# An Antibody Fv Against a *Vagococcus* DUF3892 Domain-Containing Protein, Change by Change

The target is a DUF3892 domain-containing protein from *Vagococcus*.

Target sequence: MEEQITHIRKRQVSNHSTESIYEVLLDSGDTLSVPTLLDYLSWGFCYYFIDASNRPVQIEACHPIYKDSFIQSKNVNTIQDHLLLLPSF

Starting antibody, VH and VL, each numbered sequentially from its first residue: VH: QVQLQESGPGLVAPSQSLSITCTVSGFSLTDYDVNWVRQPPGKGLEWLGMIHDNGSTSYNSALKSRLSISKDNSKSQVFLKMNSLHTDDTARYYCARFPSLRSAYWGQGTTLTVSS VL: DIVLTQSPASLSASVGETVTITCRASGNINKHLAWYQQKQGKSPQLLVYYADKLGDGVPSRFSGSGSGTQYSLKINSLQPEDFGSYYCQHFSPSSSTFGGGTKLEIK

Co-folded model of the target and the binder:
Amino acid sequence: MEEQITHIRKRQVSNHSTESIYEVLLDSGDTLSVPTLLDYLSWGFCYYFIDASNRPVQIEACHPIYKDSFIQSKNVNTIQDHLLLLPSF
Amino acid sequence: QVQLQESGPGLVAPSQSLSITCTVSGFSLTDYDVNWVRQPPGKGLEWLGMIHDNGSTSYNSALKSRLSISKDNSKSQVFLKMNSLHTDDTARYYCARFPSLRSAYWGQGTTLTVSS
Amino acid sequence: DIVLTQSPASLSASVGETVTITCRASGNINKHLAWYQQKQGKSPQLLVYYADKLGDGVPSRFSGSGSGTQYSLKINSLQPEDFGSYYCQHFSPSSSTFGGGTKLEIK
């Protein structure tokens, strides 16, 4: 069904975008690499997180033509993706 | 290039244990799941189980008491162990990477014959 | 556990015909269904994922459809290379299962 992401891991380089996220922690306690998460998203599985306003926000895959694929918030309407505000683990 | 290749004993006696190794290349086992599937001669595909990127495992409920899947990320190897073999376990055994975006990757498979 | 019932078990058709293979799930699988082709002596090859999306390099004469518990694979304008076996697969992050298969013979 739907699985909740509670924490993220980002690369330590000076990238402040969702492109830097490489692993997530689910509320089940399981970890999931971003490559695996992208594959699950492509086969129709749903993932979400709870933002600072206590609202569920779905995750989507982004597949740019000349860059590595990454995850981001679905329908982002702000300058900064709130997915980046999740705590690290 | 993504590749998976199975190697196993070929012939095993009933009641013994099976150990098959899947060697992968072109991807890291810390980034993707690997599945095990078998196919008895002339019959359909049967999923056996999977090992996730994080090392957790899931098994076919009908077989899980006899199955163990493990991996060594640094050697790019996934291992299938099955105990208490029966002649019904005679099959071609595959390792595979699915799901993947617009793709699925399978090894060639290795044949196990269980015969006394 | 989800059980997939695939029909027909075998099928004969002529080059140029259109055929449909069906897969019925024992419960709602929310389009988490794939189709594979397997030629004799070879590994399975992905045709369709997420019920209706074509895999890479798969000819457009193949198409998938369905939702809920009922799914179909359609092969338009059969070619000689299409003979072989076809399997539906349900996948979830914790399990997978296959249909019983359909053997397609070209007349």

The structures and the effects on binding described here were all computed, the effects coming from a structure prediction model's own scoring of the interface; none was measured.

## 1. VH Y32W + VL Y49F

The starting antibody served as the first reference. In it, VH Tyr32, in CDR-H1, packed against Pro35 and Asp39 of the target's helical region. VL Tyr49, a framework residue, packed against target Trp43. This round replaced the first with tryptophan and the second with phenylalanine.

Predicted affinity decreased sharply, and the reference stayed as it was. The model did not settle on a reliable placement for the variant, so no new contacts can be read from it. Both changes kept an aromatic ring but removed a tyrosine hydroxyl. That loss may have mattered, although neither tyrosine showed a side-chain hydrogen bond to the target beforehand.

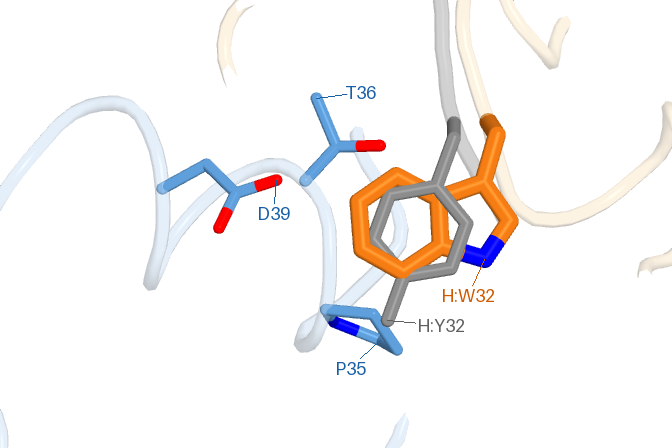
VH Y32W beside target residues Pro35, Thr36 and Asp39, with the old side chain in gray, the new one in orange and the target's residues in blue. Each close-up shows one of several predicted models, with close polar atoms joined by dashes; the discussion ignores those that don't recur across predictions.

## 2. VH D53G + VH P99E + VL Y50F

VH Asp53, in CDR-H2, hydrogen-bonded to target Ser33, including its backbone, and to Thr36. VH Pro99, in CDR-H3, packed on target Tyr40 and Trp43, while VL Tyr50, in CDR-L2, packed on Trp43 and Gly44. The changes put glycine, glutamate and phenylalanine in their places.

The combination was predicted to diminish binding, and it was not adopted. Gly53 made no lasting contact with the target. Glu99 still reached Tyr40 but traded Trp43 for Asp39, and Phe50 kept both of its predecessor's contacts. Nearby, VH Ser100 lost its backbone hydrogen bond to Trp43, and VH Leu101 lost its packing on Ser42. Placing a negative charge next to Asp39 was probably unfavorable, but the three effects cannot be separated.

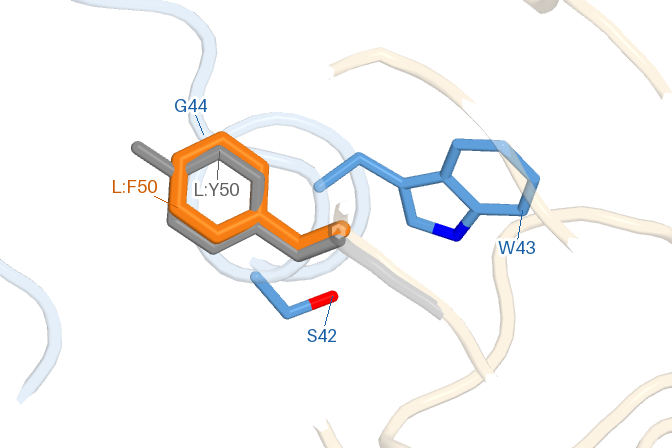
VL Y50F beside target residues Ser42, Trp43 and Gly44.

## 3. VH S103V + VL P93Y

VH Ser103, in CDR-H3, made only slight contact with target Trp43. VL Pro93, in CDR-L3, was more engaged, packing on Tyr40 and Phe45. Valine replaced the serine, and tyrosine replaced the proline.

The modelled interaction became much weaker, so the starting antibody remained the reference. With no dependable placement for the variant, the contacts cannot show which change did the harm, or how.

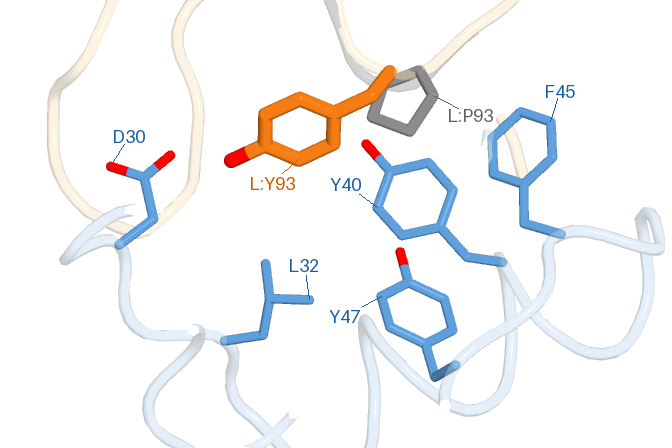
VL P93Y beside target residues Asp30, Leu32, Tyr40, Phe45 and Tyr47.

## 4. VH D33S + VL P93V

VH Asp33, in CDR-H1, hydrogen-bonded to target Tyr40, the same residue that VL Pro93 packed against along with Phe45. Here the aspartate became serine and the proline became valine.

This pair was predicted to be severely damaging and was set aside. Again the model offered no trustworthy arrangement of the new side chains. Serine is shorter than aspartate, so it may have struggled to keep the link to Tyr40. Position 93 had now been changed twice, to a large aromatic and to a small aliphatic residue, each time alongside another change and each time with a large predicted loss.

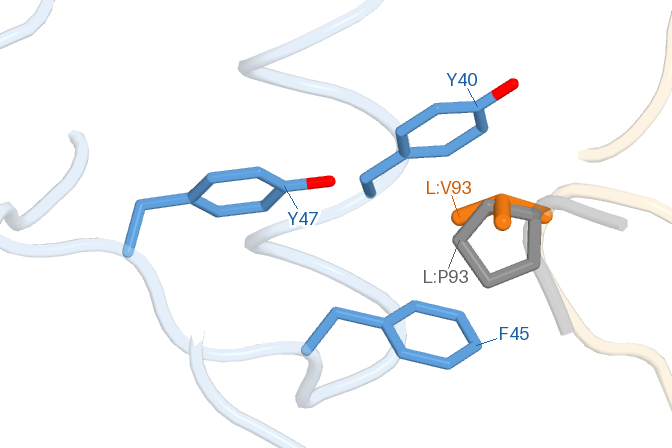
VL P93V beside target residues Tyr40, Phe45 and Tyr47.

## 5. VH N54S + VL H32R

VH Asn54, in CDR-H2, hydrogen-bonded to the backbone of target Thr31. VL His32, in CDR-L1, hydrogen-bonded to the backbone of Gly44 and packed on Gly44 and Phe45. The changes introduced serine and arginine.

Predicted affinity increased, and both changes were carried into the reference. Ser54 hydrogen-bonded to target Asp30 and packed on Thr31, while neighboring VH Ser56 gained its own hydrogen bond to Asp30. Arg32 bonded to the backbone of both Trp43 and Gly44 and packed on Trp43 and Phe45. There were costs: VH Tyr32 no longer packed on Asp39, Ser100 lost its backbone bond to Trp43, and Leu101 lost its contact with His63. Arginine's greater length and hydrogen-bonding capacity plausibly helped, though the pair was tested only together.

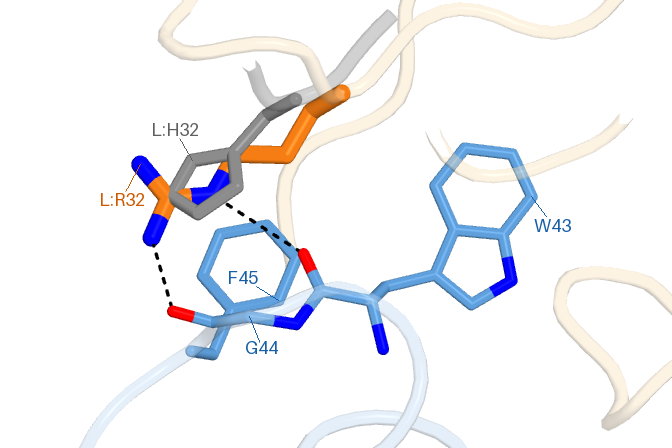
VL H32R beside target residues Trp43, Gly44 and Phe45.

## 6. VH S54N + VL R32V

Both newly introduced residues were changed again. VH Ser54, bonded to target Asp30 and packed on Thr31, returned to asparagine. VL Arg32, which held the backbone of Trp43 and Gly44 and packed on Trp43 and Phe45, became valine.

Predicted affinity was far lower, and the reference kept Ser54 and Arg32. The variant's placement was too uncertain to yield contacts. Valine's side chain cannot form hydrogen bonds, which is a likely part of the loss.

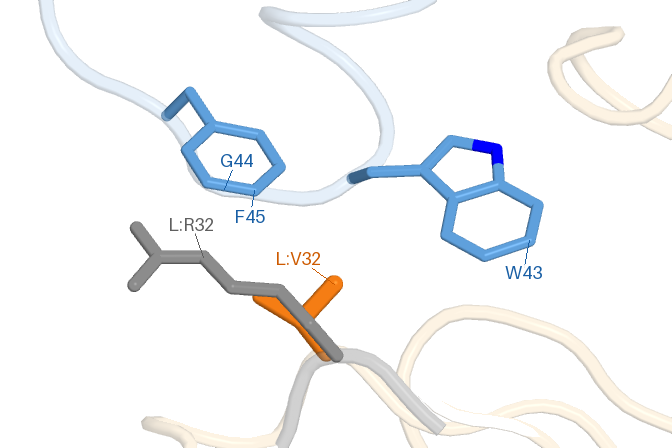
VL R32V beside target residues Trp43, Gly44 and Phe45.

## 7. VH S54Q + VL Y50N

This round tried glutamine at VH 54, where serine contacted target Asp30 and Thr31. It also tried asparagine at VL 50, where tyrosine packed on Trp43 and Gly44.

The modelled interaction got weaker, and neither change was kept. Gln54 only grazed Thr31, and Ser56 lost its bond to Asp30. Asn50 still touched Trp43 but not Gly44, while Arg32 lost both its packing on Trp43 and its bond to that residue's backbone. Some contacts were gained: Tyr32 and Pro99 packed on Asp39, and Ser100 recovered its backbone bond to Trp43. They did not make up the difference. Asparagine has no aromatic ring to set against Trp43, a probable disadvantage.

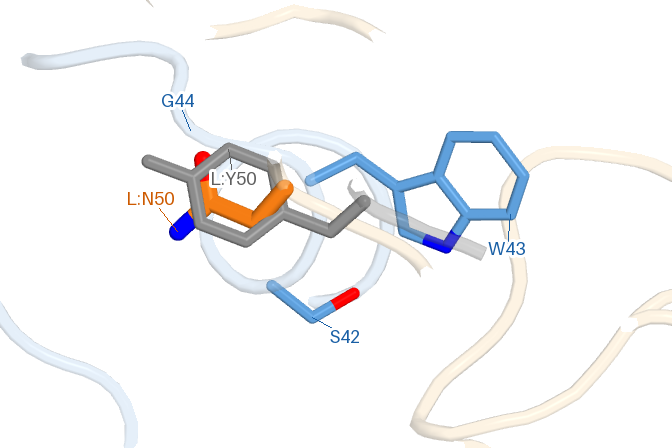
VL Y50N beside target residues Ser42, Trp43 and Gly44.

## 8. VH D53E + VL S92G

VH Asp53 still hydrogen-bonded to target Ser33 and Thr36 and now also packed on Ser33. VL Ser92, in CDR-L3, made only a glancing contact with Phe45. Glutamate and glycine were substituted.

The changes were predicted to be highly damaging, leaving the reference unchanged. No firm placement emerged for the variant. Glutamate carries the same charge as aspartate but is longer, so size is a likelier problem than charge at position 53, if that change was responsible.

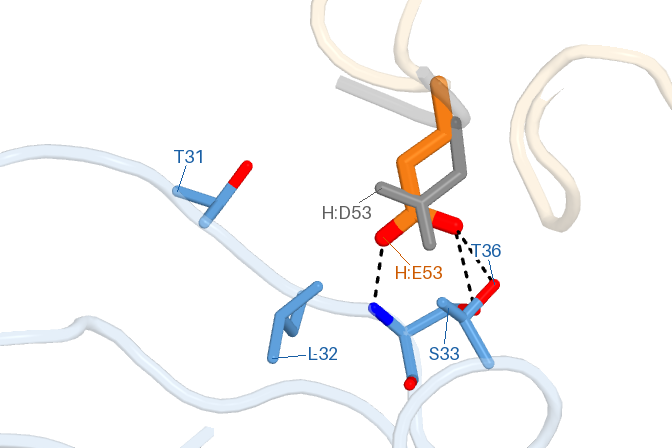
VH D53E beside target residues Thr31, Leu32, Ser33 and Thr36.

## 9. VH D53N + VL A34L

Position 53 was changed once more, this time to asparagine, which is close to aspartate in size but uncharged. In CDR-L1, VL Ala34, which packed on target Trp43, became leucine.

The pair was predicted to be advantageous, and both changes entered the reference. Asn53 made only light contact with Thr31, Leu32, Ser33 and Thr36, giving up aspartate's hydrogen bonds. Leu34 packed on Trp43, and VL Phe91 gained packing there too, while Tyr50 lost Gly44. Leucine's larger nonpolar side chain against Trp43 may explain the gain, but neither change was tested alone.

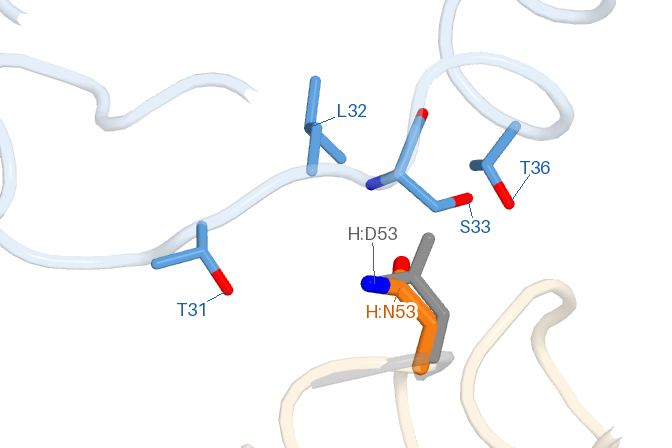
VH D53N beside target residues Thr31, Leu32, Ser33 and Thr36.

## 10. VH D33Q + VL Y50W

VH Asp33, hydrogen-bonded to target Tyr40, became glutamine. VL Tyr50, packed on Trp43, became tryptophan.

The combination was predicted to be tolerated, with affinity essentially unchanged, and the reference was retained. Gln33 touched Thr36 and Tyr40 only lightly, and Trp50 kept its predecessor's packing on Trp43. VH Asn53 gained packing on Leu32 and Leu101 on Ser42, but Pro99 lost Trp43 and Leu101 lost its backbone bond to Asp39. These gains and losses may have roughly cancelled.

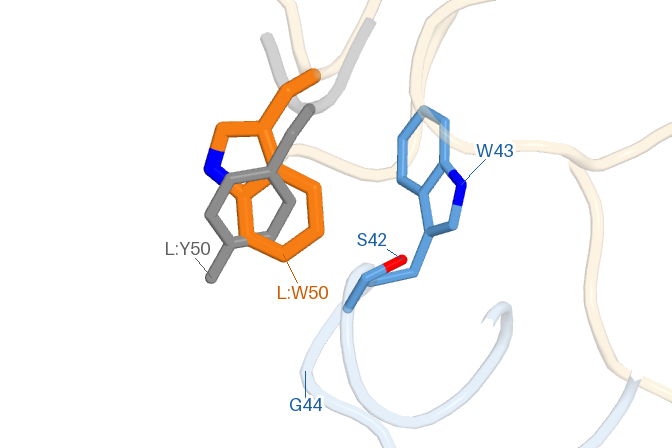
VL Y50W beside target residues Ser42, Trp43 and Gly44.

## 11. VH H52Q + VL Y50W + VL S94D

VH His52, in CDR-H2, made slight contact with target Tyr40, and VL Tyr50 packed on Trp43. VL Ser94, in CDR-L3, had no lasting contact. They became glutamine, tryptophan and aspartate.

Predicted affinity fell steeply, and the reference was unchanged. Gln52 brushed Asp30 instead of Tyr40, Trp50 again packed on Trp43, and Asp94 stayed clear of the target. Ser54 lost its hydrogen bond to Asp30, and Leu101 lost its backbone bond to Asp39. Those losses fit the direction of the result but do not clearly explain its size.

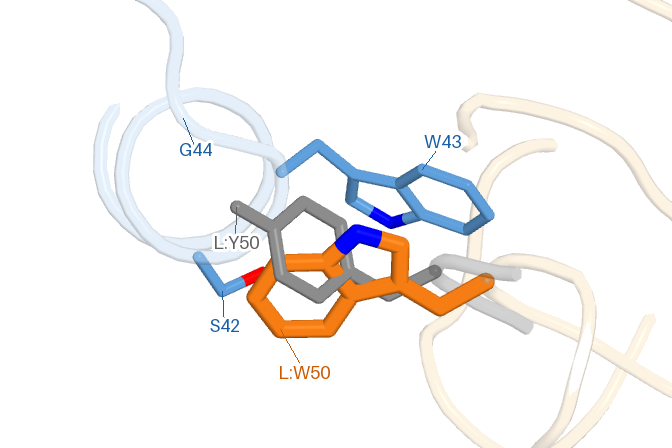
VL Y50W beside target residues Ser42, Trp43 and Gly44.

## 12. VH T30Y + VH Y32M

Both changes lay in CDR-H1. Thr30 contacted target Ser33 only slightly, and Tyr32 packed on Pro35. Tyrosine and methionine took their places.

The modelled interaction was greatly weakened, so neither change went forward. Yet Tyr30 and Met32 kept the contacts of the residues they replaced. Asn53 even gained packing on Leu32, while Arg32 in VL lost its packing on Trp43. The contacts do not account for so large a drop.

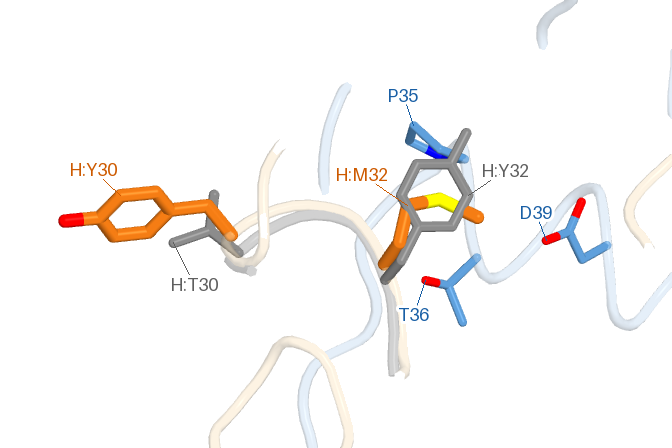
VH Y32M and VH T30Y beside target residues Pro35, Thr36 and Asp39.

## 13. VH D33E + VH N53D + VL L34A

Two positions went back to their starting residues: VH Asn53, in light contact with target residues 31 to 33 and 36, became aspartate, and VL Leu34, packed on Trp43, became alanine. VH Asp33, bonded to Tyr40, became glutamate.

Binding was predicted to be diminished, and the reference held. This came despite added contacts: Glu33 kept the bond to Tyr40 and packed on it, Asp53 regained its bonds to Ser33 and Thr36, and Tyr50 regained Gly44. Ala34 still touched Trp43 but offers less nonpolar surface than leucine, which may have outweighed those additions.

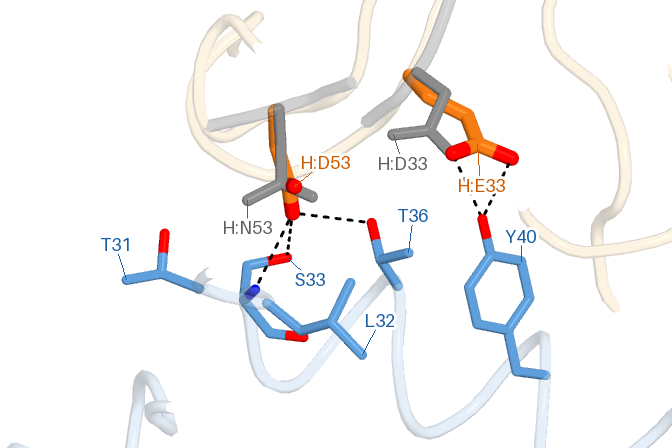
VH N53D and VH D33E beside target residues Thr31, Leu32, Ser33, Thr36 and Tyr40.

## 14. VH D33Q + VH L101G + VL R32F

VH Asp33 hydrogen-bonded to target Tyr40, and VH Leu101, in CDR-H3, made a backbone bond to Asp39. VL Arg32 held the backbone of Trp43 and Gly44 and packed on Trp43 and Phe45. Glutamine, glycine and phenylalanine replaced them.

Predicted affinity was much lower, and the changes were dropped. Gln33 made only light contact with Thr36 and Tyr40, whereas Gly101 made backbone bonds to both Asp39 and Trp43. Phe32 packed on Gly44 and Phe45, and Tyr50 regained Gly44, but Ser54 and Ser56 both lost Asp30. Phenylalanine cannot replace arginine's side-chain hydrogen bonds, a likely contributor.

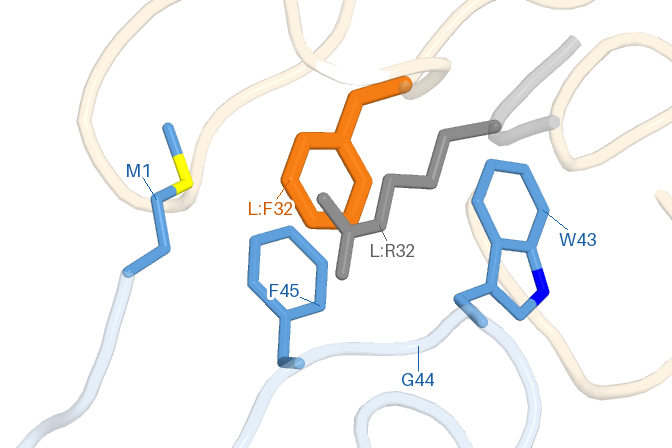
VL R32F beside target residues Met1, Trp43, Gly44 and Phe45.

## 15. VH Y32F + VH M50F + VL L33I

VH Tyr32 packed on target Pro35. VH Met50, in CDR-H2, had no lasting contact, and VL Leu33, in CDR-L1, touched Trp43 only slightly. The substitutions were phenylalanine, phenylalanine and isoleucine.

This set was predicted to be strongly damaging, and the reference remained in place. Phe32 still packed on Pro35, Phe50 still lacked a lasting contact, and Ile33 still brushed Trp43. Nothing in the contacts explains the loss.

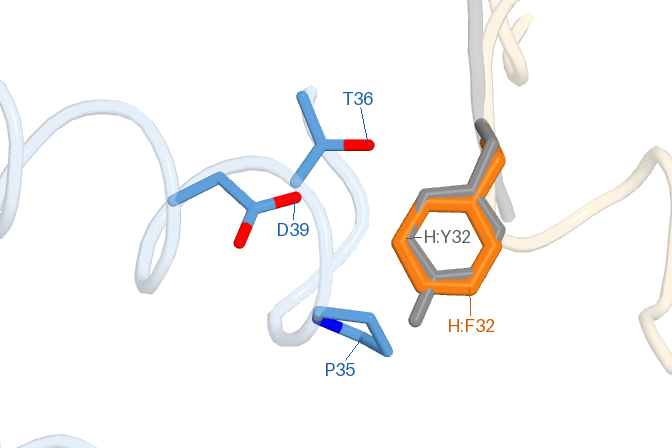
VH Y32F beside target residues Pro35, Thr36 and Asp39.

## 16. VH N53D + VL R32F

Two earlier substitutions were now paired. VH Asn53, lightly touching target Thr31, Leu32, Ser33 and Thr36, became aspartate. VL Arg32, bonded to the backbone of Trp43 and Gly44, became phenylalanine.

The modelled interaction again became far weaker, and neither change was adopted. The variant had no reliable placement. As before, losing arginine's hydrogen bonds is a reasonable suspect, but aspartate's share is unknown.

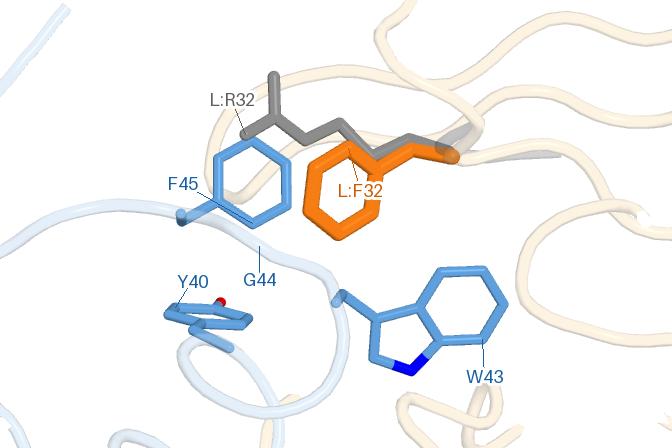
VL R32F, with the variant laid onto the earlier design's pose, beside target residues Tyr40, Trp43, Gly44 and Phe45.

## 17. VH S54G + VL F91L

VH Ser54 hydrogen-bonded to target Asp30 and packed on Thr31. VL Phe91, in CDR-L3, packed on Trp43 and Phe45. Glycine and leucine were tried.

Predicted affinity was lower, so serine and phenylalanine stayed. Gly54 barely met Thr31, and Leu91 kept Trp43 but lost Phe45. VL Arg32 and Tyr49 also lost their packing on Trp43. Glycine has no side chain with which to bond Asp30, which probably contributed.

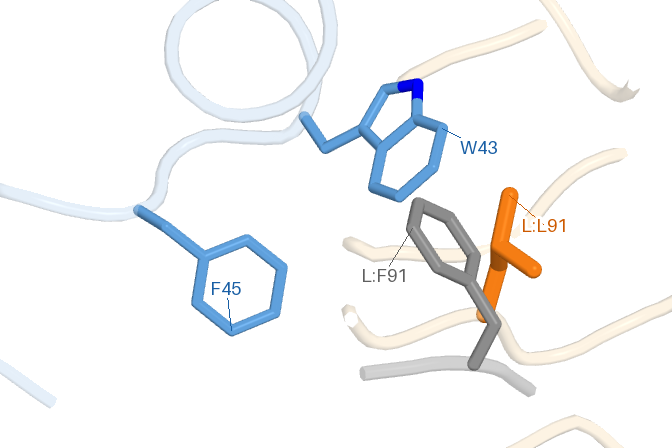
VL F91L beside target residues Trp43 and Phe45.

## 18. VH D33Q + VH H52Q + VH L101V

Three VH positions changed together. Asp33 hydrogen-bonded to target Tyr40, His52 touched Tyr40 lightly, and Leu101 made a backbone bond to Asp39. They became glutamine, glutamine and valine.

The combination was predicted to boost binding, and all three changes joined the reference. Gln33 kept the bond to Tyr40; Gln52 also bonded to Tyr40 and packed on Leu32. Asn53 gained hydrogen bonds to the backbone of Thr31 and Ser33, plus packing on Leu32. Val101 made only slight contacts with Asp39, Ser42 and Trp43. The added polar contacts from the VH side chains may explain the improvement, but the credit belongs to the set.

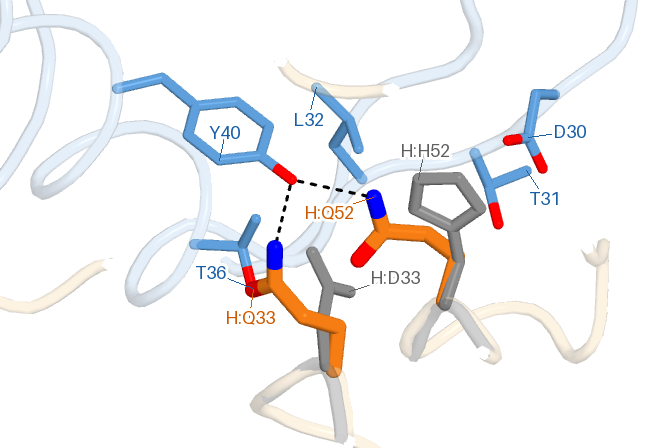
VH H52Q and VH D33Q beside target residues Asp30, Thr31, Leu32, Thr36 and Tyr40.

## The resulting design

The antibody from round 18 was the overall best, with a predicted affinity far higher than that of the starting design and a confidently modelled interface. It combined VH D33Q + H52Q + D53N + N54S + L101V with VL H32R + A34L.

Final antibody, VH and VL: VH: QVQLQESGPGLVAPSQSLSITCTVSGFSLTDYQVNWVRQPPGKGLEWLGMIQNSGSTSYNSALKSRLSISKDNSKSQVFLKMNSLHTDDTARYYCARFPSVRSAYWGQGTTLTVSS VL: DIVLTQSPASLSASVGETVTITCRASGNINKRLLWYQQKQGKSPQLLVYYADKLGDGVPSRFSGSGSGTQYSLKINSLQPEDFGSYYCQHFSPSSSTFGGGTKLEIK

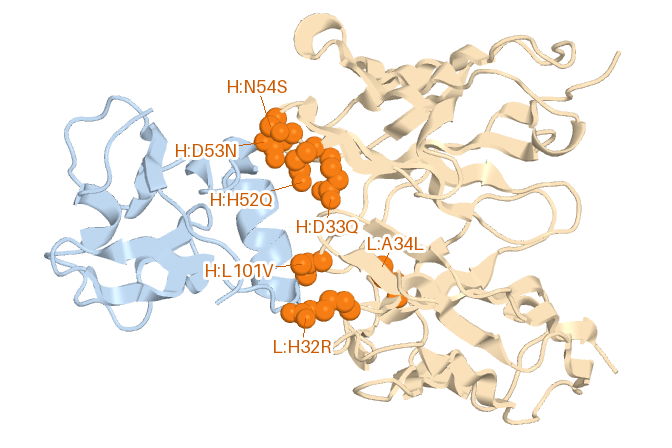
The whole final complex, with the target in pale blue, the binder in pale orange and the side chains that differ from the start as orange spheres.

## What this target wants from a binder

The predictions favor a broad, largely nonpolar VL surface around target Trp43 and Phe45. Leucine at VL 34, tyrosine at 49 and 50, phenylalanine at 91 and proline at 93 supplied it in the final design. Tryptophan at VL 50 was tolerated in one combination but not in another. Both replacements of Pro93 came with large losses, although never alone.

At VL 32, the predictions favor a long side chain that can both hydrogen-bond and pack. Arginine did so; valine and phenylalanine came with large losses in every combination tried.

Facing the target strand from Asp30 to Ser33, VH favored small or medium polar side chains. Serine at VH 54 was preferred over asparagine, glutamine and glycine in the sets tested. At VH 53, asparagine was part of a gain, while glycine and glutamate accompanied losses. Glutamine at VH 33 and 52 worked together with valine at 101, but neither glutamine helped in the other combinations tried, so their value appears to depend on context.

Tyrosine at VH 32 is best left alone: tryptophan, methionine and phenylalanine all coincided with large predicted losses that the contacts do not explain. Negative charge near Asp39 also looks unwise, on the evidence of one combined round. Finally, counting hydrogen bonds is not enough, since round 13 regained several and was still predicted to bind less well.